# Design review of a nanobody against a Bacillota nucleotidyltransferase domain

The target is a nucleotidyltransferase domain-containing protein from Bacillota.

Target sequence: MPEASSDSRKNNSKARNTDLGEPISSLVHILSQVSEIERVILFGSRARGDHEERSDIDLAVDAPNMEIAKWDETCLLMAENSKTLLAIDLIWLQRAPNRLVQRIQSEGVIVFERENQSIH

Starting nanobody (numbered sequentially, like the target): EVQLVESGGGLVQPGGSLRLSCAASDYTFSELIMGWYRQAPGKGREFVAAIYRSGGAYYADSVKGRFTISRDNSKNTVYLQMNSLRAEDTAVYYCAAVRSPRVGRLYWGQGTQVTVSS

The predicted pose of the binder on its target:
């Protein structure tokens, strides 16, 4: 891993609104409206900071109580309301392969977390 | 890549029916969420109907009871049966697909024109 001084400068304070920017802020807002979603995690090149302007947007969704039909509805909701031409990889954390989950956990940045996660 | 090709559009009188088809070229068709959108002249593209991988269907309020979406996974095809057509249904109709869980990107067809005119 890189030196701690450079890594500490890139922590959660780097997820401030200007770093997210559009279109990511709008996509996160859409996802935040789905009550079953507990967290949204940005991963991939944009979370690592080595992305290019045309890079995919990689978002993982932590929704342990979501049904498969609701996941399909969520995917459609994102596609309907997205205003970006960028490819969006939308990953349901609870159904992702273990290796992908580990990668998301190691490099991901939480960009939304529901404060009151009383479950149903 | 998913490629989508619509067909079945045309000119129809009010109260008439049309059936749109959308052929997809992806071997994982059964894993796609399929839908129809439309765009009238001078307006934004609006949602019409979707069919989930589970087989459930979802409709815009403006078309409920008149339109039926269905899919045939053996033919990699989604259909939109449009009944009781009205002038306000005139639009270019686009087939759309969403891959999941790895790909949330919406894929679009090139569109097919539906014109409802007396």
């Amino acid at each position: 891993m890189p030196e701690a001084s450079s890594d500490s400068r890139k922590n959660n304070s780097k997820a401030r609104n200007t770093d997210l920017g559009e279109p990511i802020s709008s996509l996160v807002h859409i996802l935040s409206q789905v009550s079953e979603i507990e967290r949204v995690i940005l991963f991939g090149s944009r979370a690592r900071g080595d992305h290019e302007e045309r890079s995919d947007i990689d978002l993982a969704v932590d929704a342990p109580n979501m049904e498969i039909a609701k996941w399909d509805e969520t995917c459609l909701l994102m596609a309907e309301n997205s205003k970006t031409l960028l490819a969006i990889d939308l990953i349901w954390l609870q159904r992702a392969p273990n290796r992908l989950v580990q990668r998301i956990q190691s490099e991901g940045v939480i960009v939304f977390e529901r404060e009151n996660q009383s479950i149903h | 890549e998913v490629q989508l090709v619509e067909s079945g559009g045309g000119l129809v009188q009010p109260g008439g029916s049309l059936r749109l088809s959308c052929a997809a070229s992806d071997y994982t068709f059964s894993e796609l969420i399929m839908g129809w959108y439309r765009q009238a002249p001078g307006k934004g593209r609006e949602f019409v109907a979707a069919i989930y991988r589970s087989g459930g269907a979802y409709y815009a309020d403006s078309v409920k009871g008149r339109f039926t979406i269905s899919r045939d996974n053996s033919k990699n095809t989604v259909y939109l049966q449009m009944n009781s057509l009205r002038a306000e249904d005139t639009a270019v109709y686009y087939c759309a697909a969403v891959r999941s869980p790895r790909v949330g990107r919406l894929y679009w067809g090139q569109g097919t024109q539906v014109t409802v005119s007396s």

Every structure and outcome here is a model's prediction, and none has been checked by experiment.

Step 1. Gly56Ser in CDR2 and Pro101Gly in CDR3 are together predicted to be beneficial. The starting nanobody cannot be placed reliably on the target, but this variant can, and its Gly101 forms a main-chain hydrogen bond with target Leu90, a strand residue. Ser56 makes no consistent contact. Proline restricts the backbone and lacks an amide hydrogen, so removing it may let CDR3 pair with the strand, although neither swap is tested alone. This design becomes the parent.

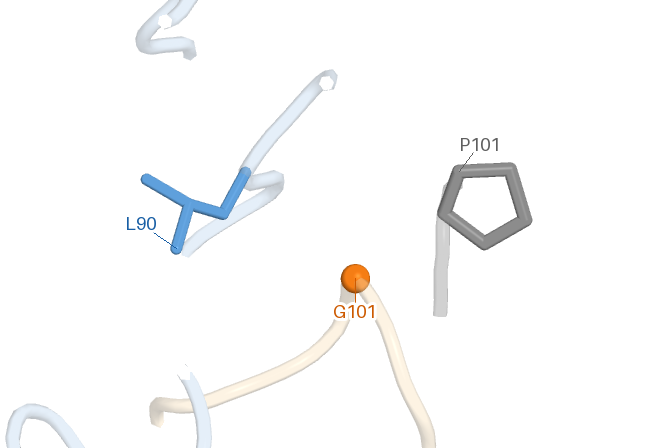
Pro101Gly beside target Leu90, with the old side chain gray, the new one orange and target residues blue. Dashes in these pictures mark polar contacts in a single prediction; the text counts only contacts that most of the models share.

Step 2. Pairing Tyr52Trp in CDR2 with Leu106Ile in CDR3 is predicted to be strongly deleterious. In the parent, Tyr52 lies against Ala69, Asp72 and Glu73 of the target helix, and Leu106 meets target Ala79 farther along it. The variant has no dependable binding mode. Either the larger ring or isoleucine's branch near the backbone could fit poorly against the helix.

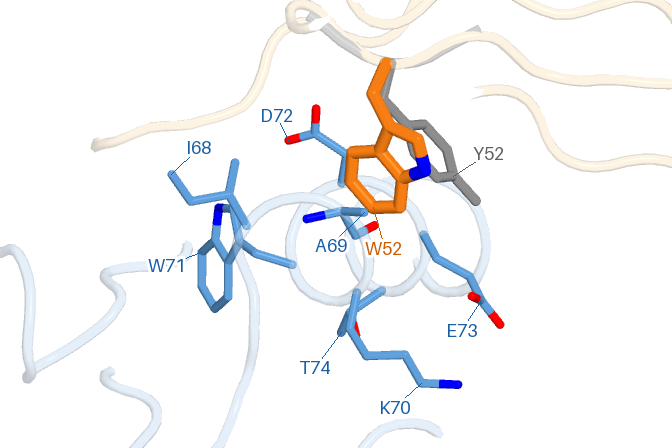
Tyr52Trp laid onto the parent's pose, with target residues Ile68 through Thr74.

Step 3. Val98Ile, alone in CDR3, is predicted to be deleterious. The parent's valine rests against target Leu76 and Ala79, a nonpolar patch on the helix. Isoleucine keeps that chemistry and adds just one carbon, yet the complex can no longer be modelled with confidence. This suggests there is little spare room here.

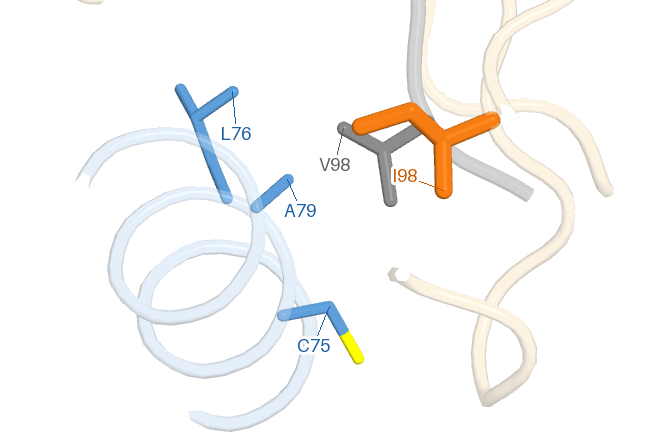
Val98Ile with target Cys75, Leu76 and Ala79.

Step 4. For Ile33Leu in CDR1 with Tyr52Leu, the predicted effect is deleterious. Leu33 keeps target Asp72 and Leu76 but loses Cys75, while Leu52 keeps target Asp72 and trades Ala69 and Glu73 for Leu76. Nanobody Tyr58 gains packing and a hydrogen bond with target Glu73. However, framework Tyr37 leaves target Glu80, and nanobody Val98 leaves target Leu76 and Ala79. The nanobody appears to shift, giving up more at the far end of the helix than it gains.

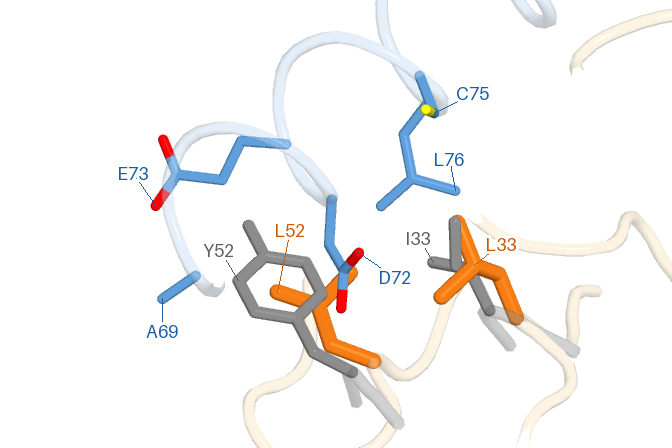
Tyr52Leu and Ile33Leu with target Ala69, Asp72, Glu73, Cys75 and Leu76.

Step 5. Ser54Asp in CDR2 is predicted to be beneficial. The serine has no lasting contact with the target, whereas the aspartate just grazes target Ala69 near the start of the helix. So light a touch does not explain the gain. Aspartate often stabilizes turns and might steady this loop, but that is conjecture. The swap is carried forward in the new parent.

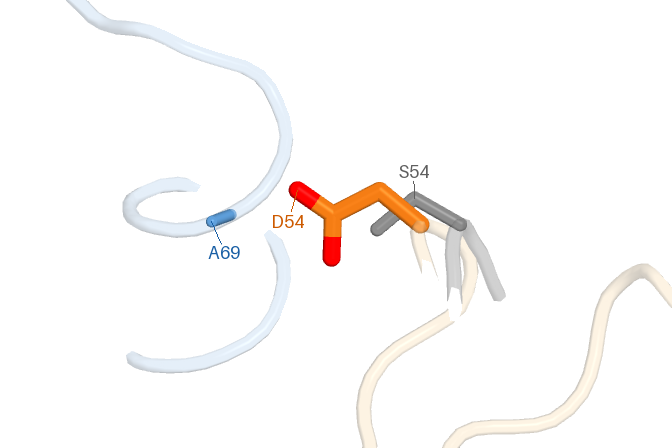
Ser54Asp with target Ala69.

Step 6. Arg53His in CDR2 and Gly104Glu in CDR3 make a pair predicted to be strongly deleterious, and the pose becomes uncertain. In the parent, Arg53 holds target Asp72 through packing, a backbone hydrogen bond and a salt bridge. Histidine is shorter and mostly uncharged, making it an unlikely substitute. Gly104 skims target Ser82, Thr84, Leu86 and Ile88, where a glutamate may lack room. Either swap could be responsible.

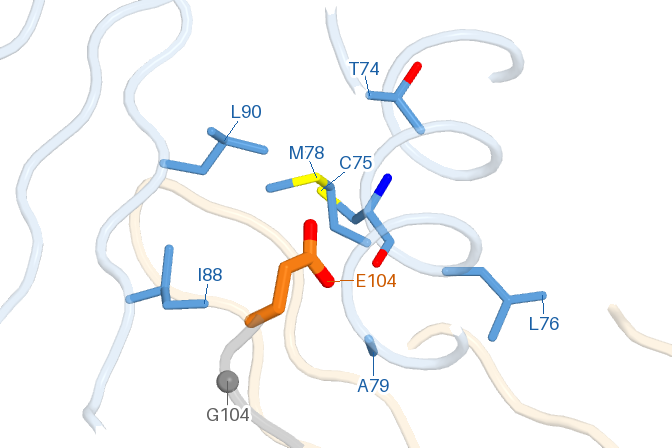
Gly104Glu laid onto the parent's pose, with target Thr74, Cys75, Leu76, Met78, Ala79, Ile88 and Leu90.

Step 7. Combining the CDR3 neighbours Gly101Tyr and Arg102Gly is predicted to be strongly deleterious. The parent uses this stretch to engage the target strand: Gly101 bonds to the backbone of target Leu90, and Arg102 lies against target Asp89 and forms a salt bridge with it. No reliable complex emerges for the variant. It adds bulk at one position and strips the side chain from the next, and these effects cannot be separated.

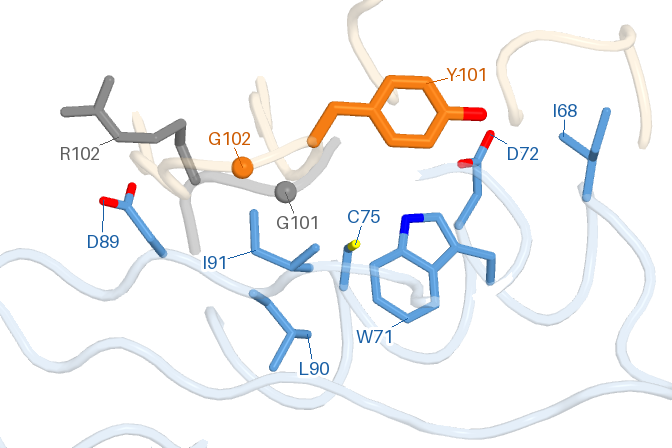
Gly101Tyr and Arg102Gly laid onto the parent's pose, with target Ile68, Trp71, Asp72, Cys75, Asp89, Leu90 and Ile91.

Step 8. Arg53Lys with Leu106Met is predicted to be strongly deleterious, leaving the nanobody without a well-defined position. The parent's Arg53 pairs with target Asp72, and its Leu106 contacts target Ala79 and Glu80. Both swaps look conservative, since lysine keeps the charge and methionine stays nonpolar. Lysine, however, cannot reproduce the flat, two-pronged grip that arginine can offer a carboxylate. That is a possible cause, though this step does not isolate it.

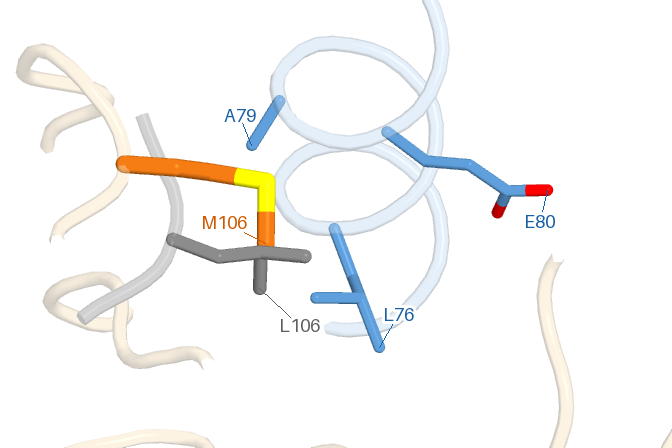
Leu106Met with target Leu76, Ala79 and Glu80.

Step 9. On its own, Arg102His is predicted to be neutral. The arginine's packing and salt bridge with target Asp89 give way to a hydrogen bond from histidine to the same residue. A polar partner for this aspartate seems sufficient, even without a full positive charge. The parent retains Arg102.

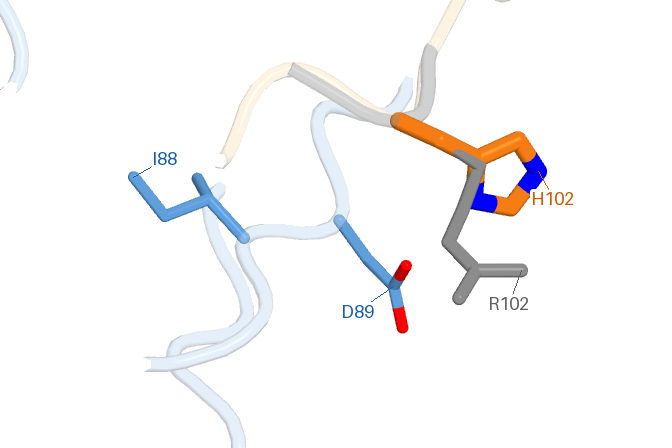
Arg102His with target Ile88 and Asp89.

Step 10. The prediction for Ile33Val is neutral. Isoleucine and valine both sit against target Asp72, so the carbon that is removed apparently contributes little. Both also branch close to the backbone, which may preserve the local shape of CDR1. Ile33 stays in the parent.

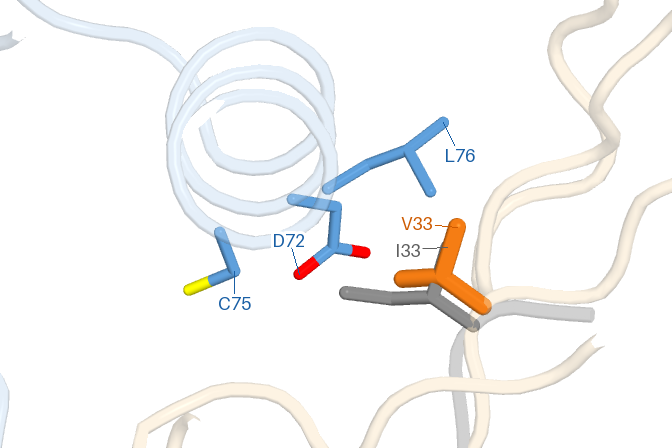
Ile33Val with target Asp72, Cys75 and Leu76.

Step 11. Tyr52Glu together with Leu106Ile is predicted to be strongly deleterious, with no trustworthy placement on the target. The parent's Tyr52 covers target Ala69, Asp72 and Glu73, so a glutamate would bring negative charge up to two acidic residues. Repulsion is a reasonable inference. Yet Leu106Ile, which alters the contact with target Ala79 and Glu80, also appears in step 2 and could contribute to both losses.

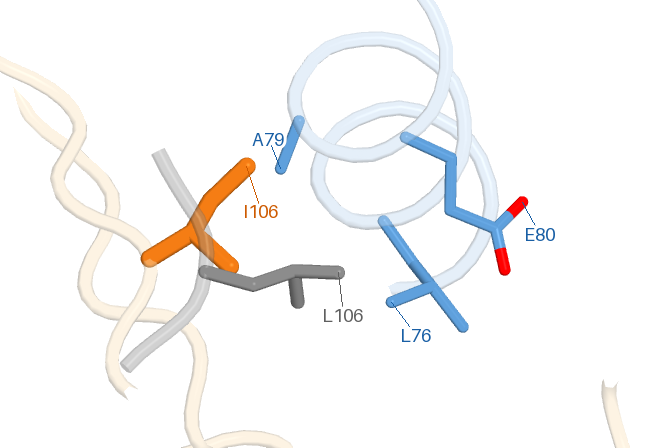
Leu106Ile laid onto the parent's pose, with target Leu76, Ala79 and Glu80.

Step 12. When Arg102His is joined by Gly104Gln, the result is predicted to be strongly deleterious. The binding mode is no longer clear. Because the histidine alone is neutral and still reaches target Asp89, suspicion falls on the glutamine. The parent's Gly104 passes close to target Ser82, Thr84, Leu86 and Ile88. Variants with a charged and an uncharged side chain here both fare badly, which points to limited space or a backbone shape that needs glycine.

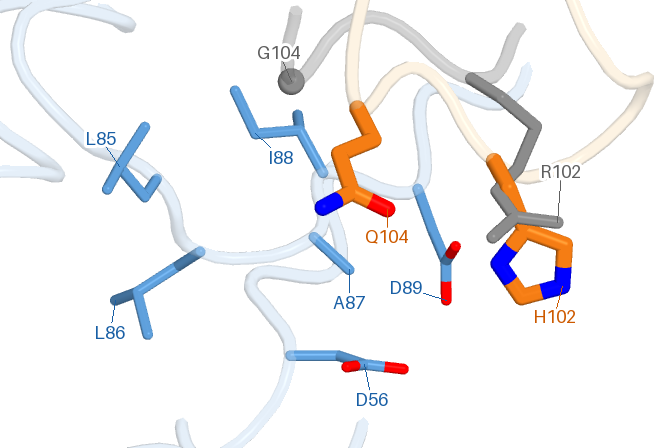
Arg102His and Gly104Gln with target Asp56 and Leu85 through Asp89.

Step 13. Gly101Phe and Val103Phe in CDR3 are jointly predicted to be strongly deleterious. The parent's Val103 nestles among target Cys75, Met78, Ile88 and Leu90, between helix and strand, and forms a main-chain hydrogen bond with that Ile88. Gly101 makes the neighbouring bond to target Leu90. With both phenylalanines, no convincing pose remains. A ring may overfill the valine's niche and disrupt the strand pairing, though position 101 could share the blame.

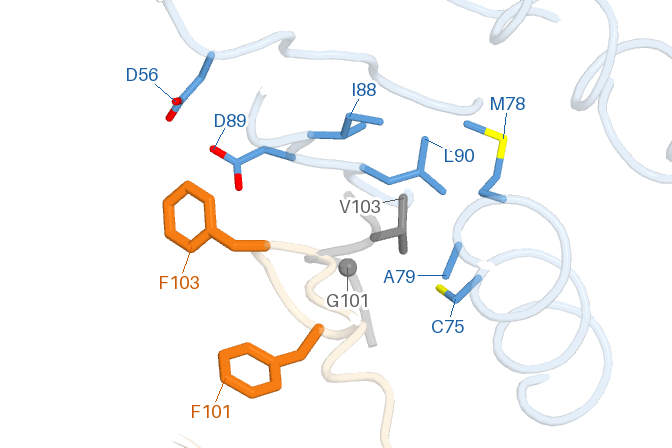
Val103Phe and Gly101Phe laid onto the parent's pose, with target Asp56, Cys75, Met78, Ala79, Ile88, Asp89 and Leu90.

Step 14. A strongly deleterious effect is predicted for Ala50Ile in CDR2 with Ser100Arg in CDR3. In the parent, Ala50 only brushes target Leu76, and Ser100 hydrogen-bonds to target Trp71. The variant's position on the target is unresolved. Both swaps put a much larger side chain close to the helix, so crowding at either site is plausible, as is loss of the serine's bond.

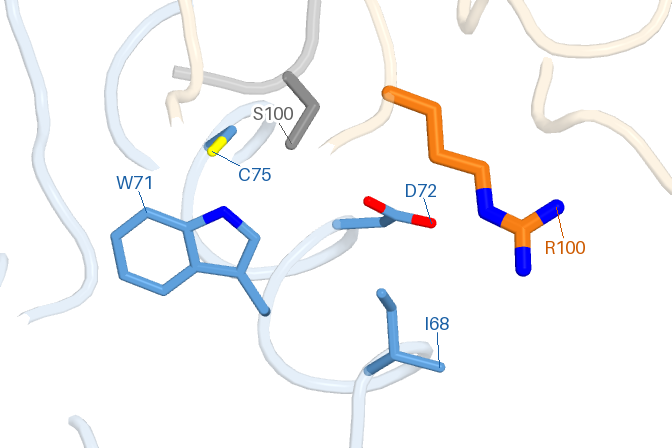
Ser100Arg with target Ile68, Trp71, Asp72 and Cys75.

Step 15. Arg105Ser in CDR3 is predicted to be neutral. Either residue makes only glancing contact with target Ala79. Removing a long, charged side chain has no clear cost, which suggests that it points away from the interface. The parent is unchanged.

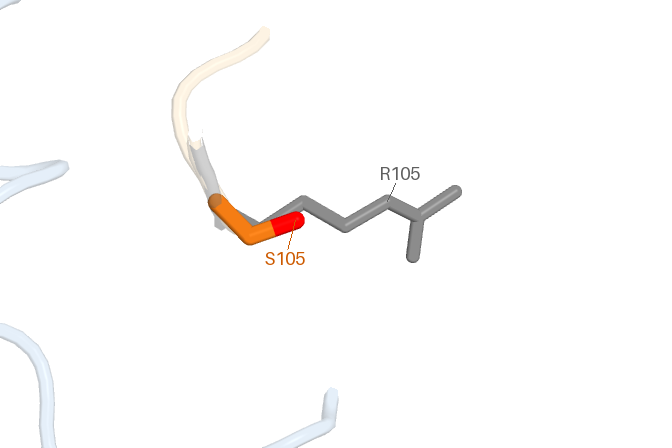
Arg105Ser, with no target residue near enough to be drawn.

Step 16. Two CDR2 swaps, Tyr52Thr and Ser56Ile, are together predicted to be strongly deleterious. Thr52 still meets target Ala69 and Asp72 but no longer reaches Glu73, which nanobody Tyr58 now contacts. Ile56 rests firmly on target Ala69, where the serine is only marginally in touch. These new contacts do not rescue the design. The tyrosine ring's broad coverage may be hard to replace, although the contacts do not fully account for so large a drop.

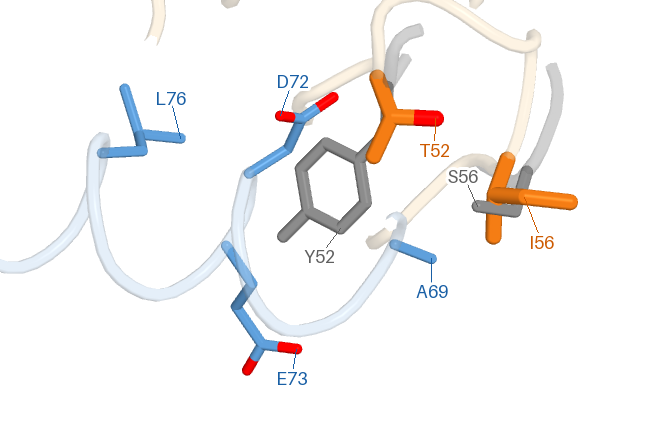
Tyr52Thr and Ser56Ile with target Ala69, Asp72, Glu73 and Leu76.

Step 17. Tyr58Ser in CDR2 with Leu106Met is predicted to be beneficial. Ser58 gives up the tyrosine's faint contact with target Ala69, Met106 meets target Ala79 and Glu80 as leucine does, and nanobody Val98 loses target Leu76. These contacts do not explain the gain, and neither swap can take sole credit. Since methionine is evidently tolerated here, Arg53Lys becomes the likelier cause of the loss in step 8. Both swaps pass into the new parent.

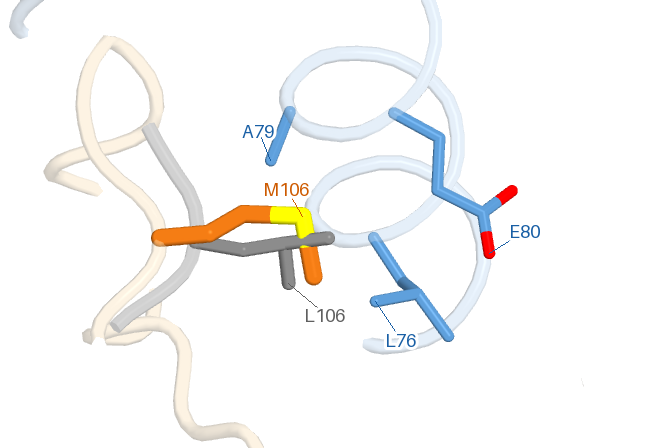
Leu106Met with target Leu76, Ala79 and Glu80.

Step 18. Tyr52Val combined with Gly101Tyr is predicted to be strongly deleterious. Val52 keeps target Asp72 but loses Glu73. Tyr101 preserves the main-chain bond to target Leu90, so that bond does not strictly require glycine. Nearby, nanobody Ser100 trades its hydrogen bonds with target Trp71 and Asp72 for a backbone bond to Trp71, and nanobody Met106 loses target Glu80. The grip on the helix seems to loosen at both ends, through either swap or both.

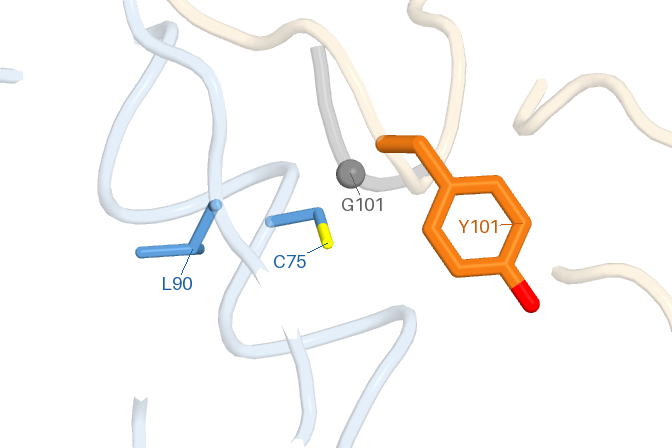
Gly101Tyr with target Cys75 and Leu90.

The best design overall is the parent from step 17, carrying Ser54Asp, Gly56Ser, Tyr58Ser, Pro101Gly and Leu106Met. It is predicted to be far better than the start, and its interface is modelled with confidence.

Final sequence: EVQLVESGGGLVQPGGSLRLSCAASDYTFSELIMGWYRQAPGKGREFVAAIYRDGSASYADSVKGRFTISRDNSKNTVYLQMNSLRAEDTAVYYCAAVRSGRVGRMYWGQGTQVTVSS

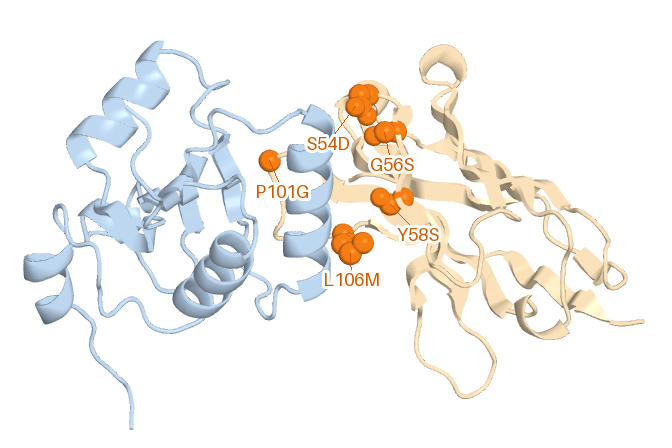
The whole final complex, with the target pale blue, the nanobody pale orange and side chains that differ from the start shown as orange spheres.

The predictions favor a binder that covers the target helix from Ile68 to Glu80 while pairing CDR3 with the target strand from Ile88 to Leu90. Along the strand, they favor glycine at nanobody position 101 and a compact hydrophobic valine at 103, bonded through the backbone to target Leu90 and Ile88 respectively. Position 102 suits a polar partner for target Asp89, either arginine or histidine, and 104 is best left as glycine.

On the helix, target Asp72 is the hub, met by nanobody Arg53, Ser100, Tyr52 and Ile33. The predictions favor arginine for the salt bridge at 53, a small hydrogen-bonding residue at 100, tyrosine at 52 to span target Asp72 and Glu73, and isoleucine or valine at 33. At the start of the helix, nanobody Asp54 lies against target Ile68 and Ala69. At the far end, nanobody Val98 and Met106 supply nonpolar contact with target Ala79, and framework Tyr37 hydrogen-bonds to target Glu80. Nanobody positions 58 and 105 accept serine.

The predictions argue against added bulk at nanobody position 98, where even isoleucine is deleterious. They also disfavor replacing Tyr52 or Arg53, isoleucine at 106, and large side chains at 50, 100, 101, 103 and 104, though these cautions rest on paired swaps and are less certain.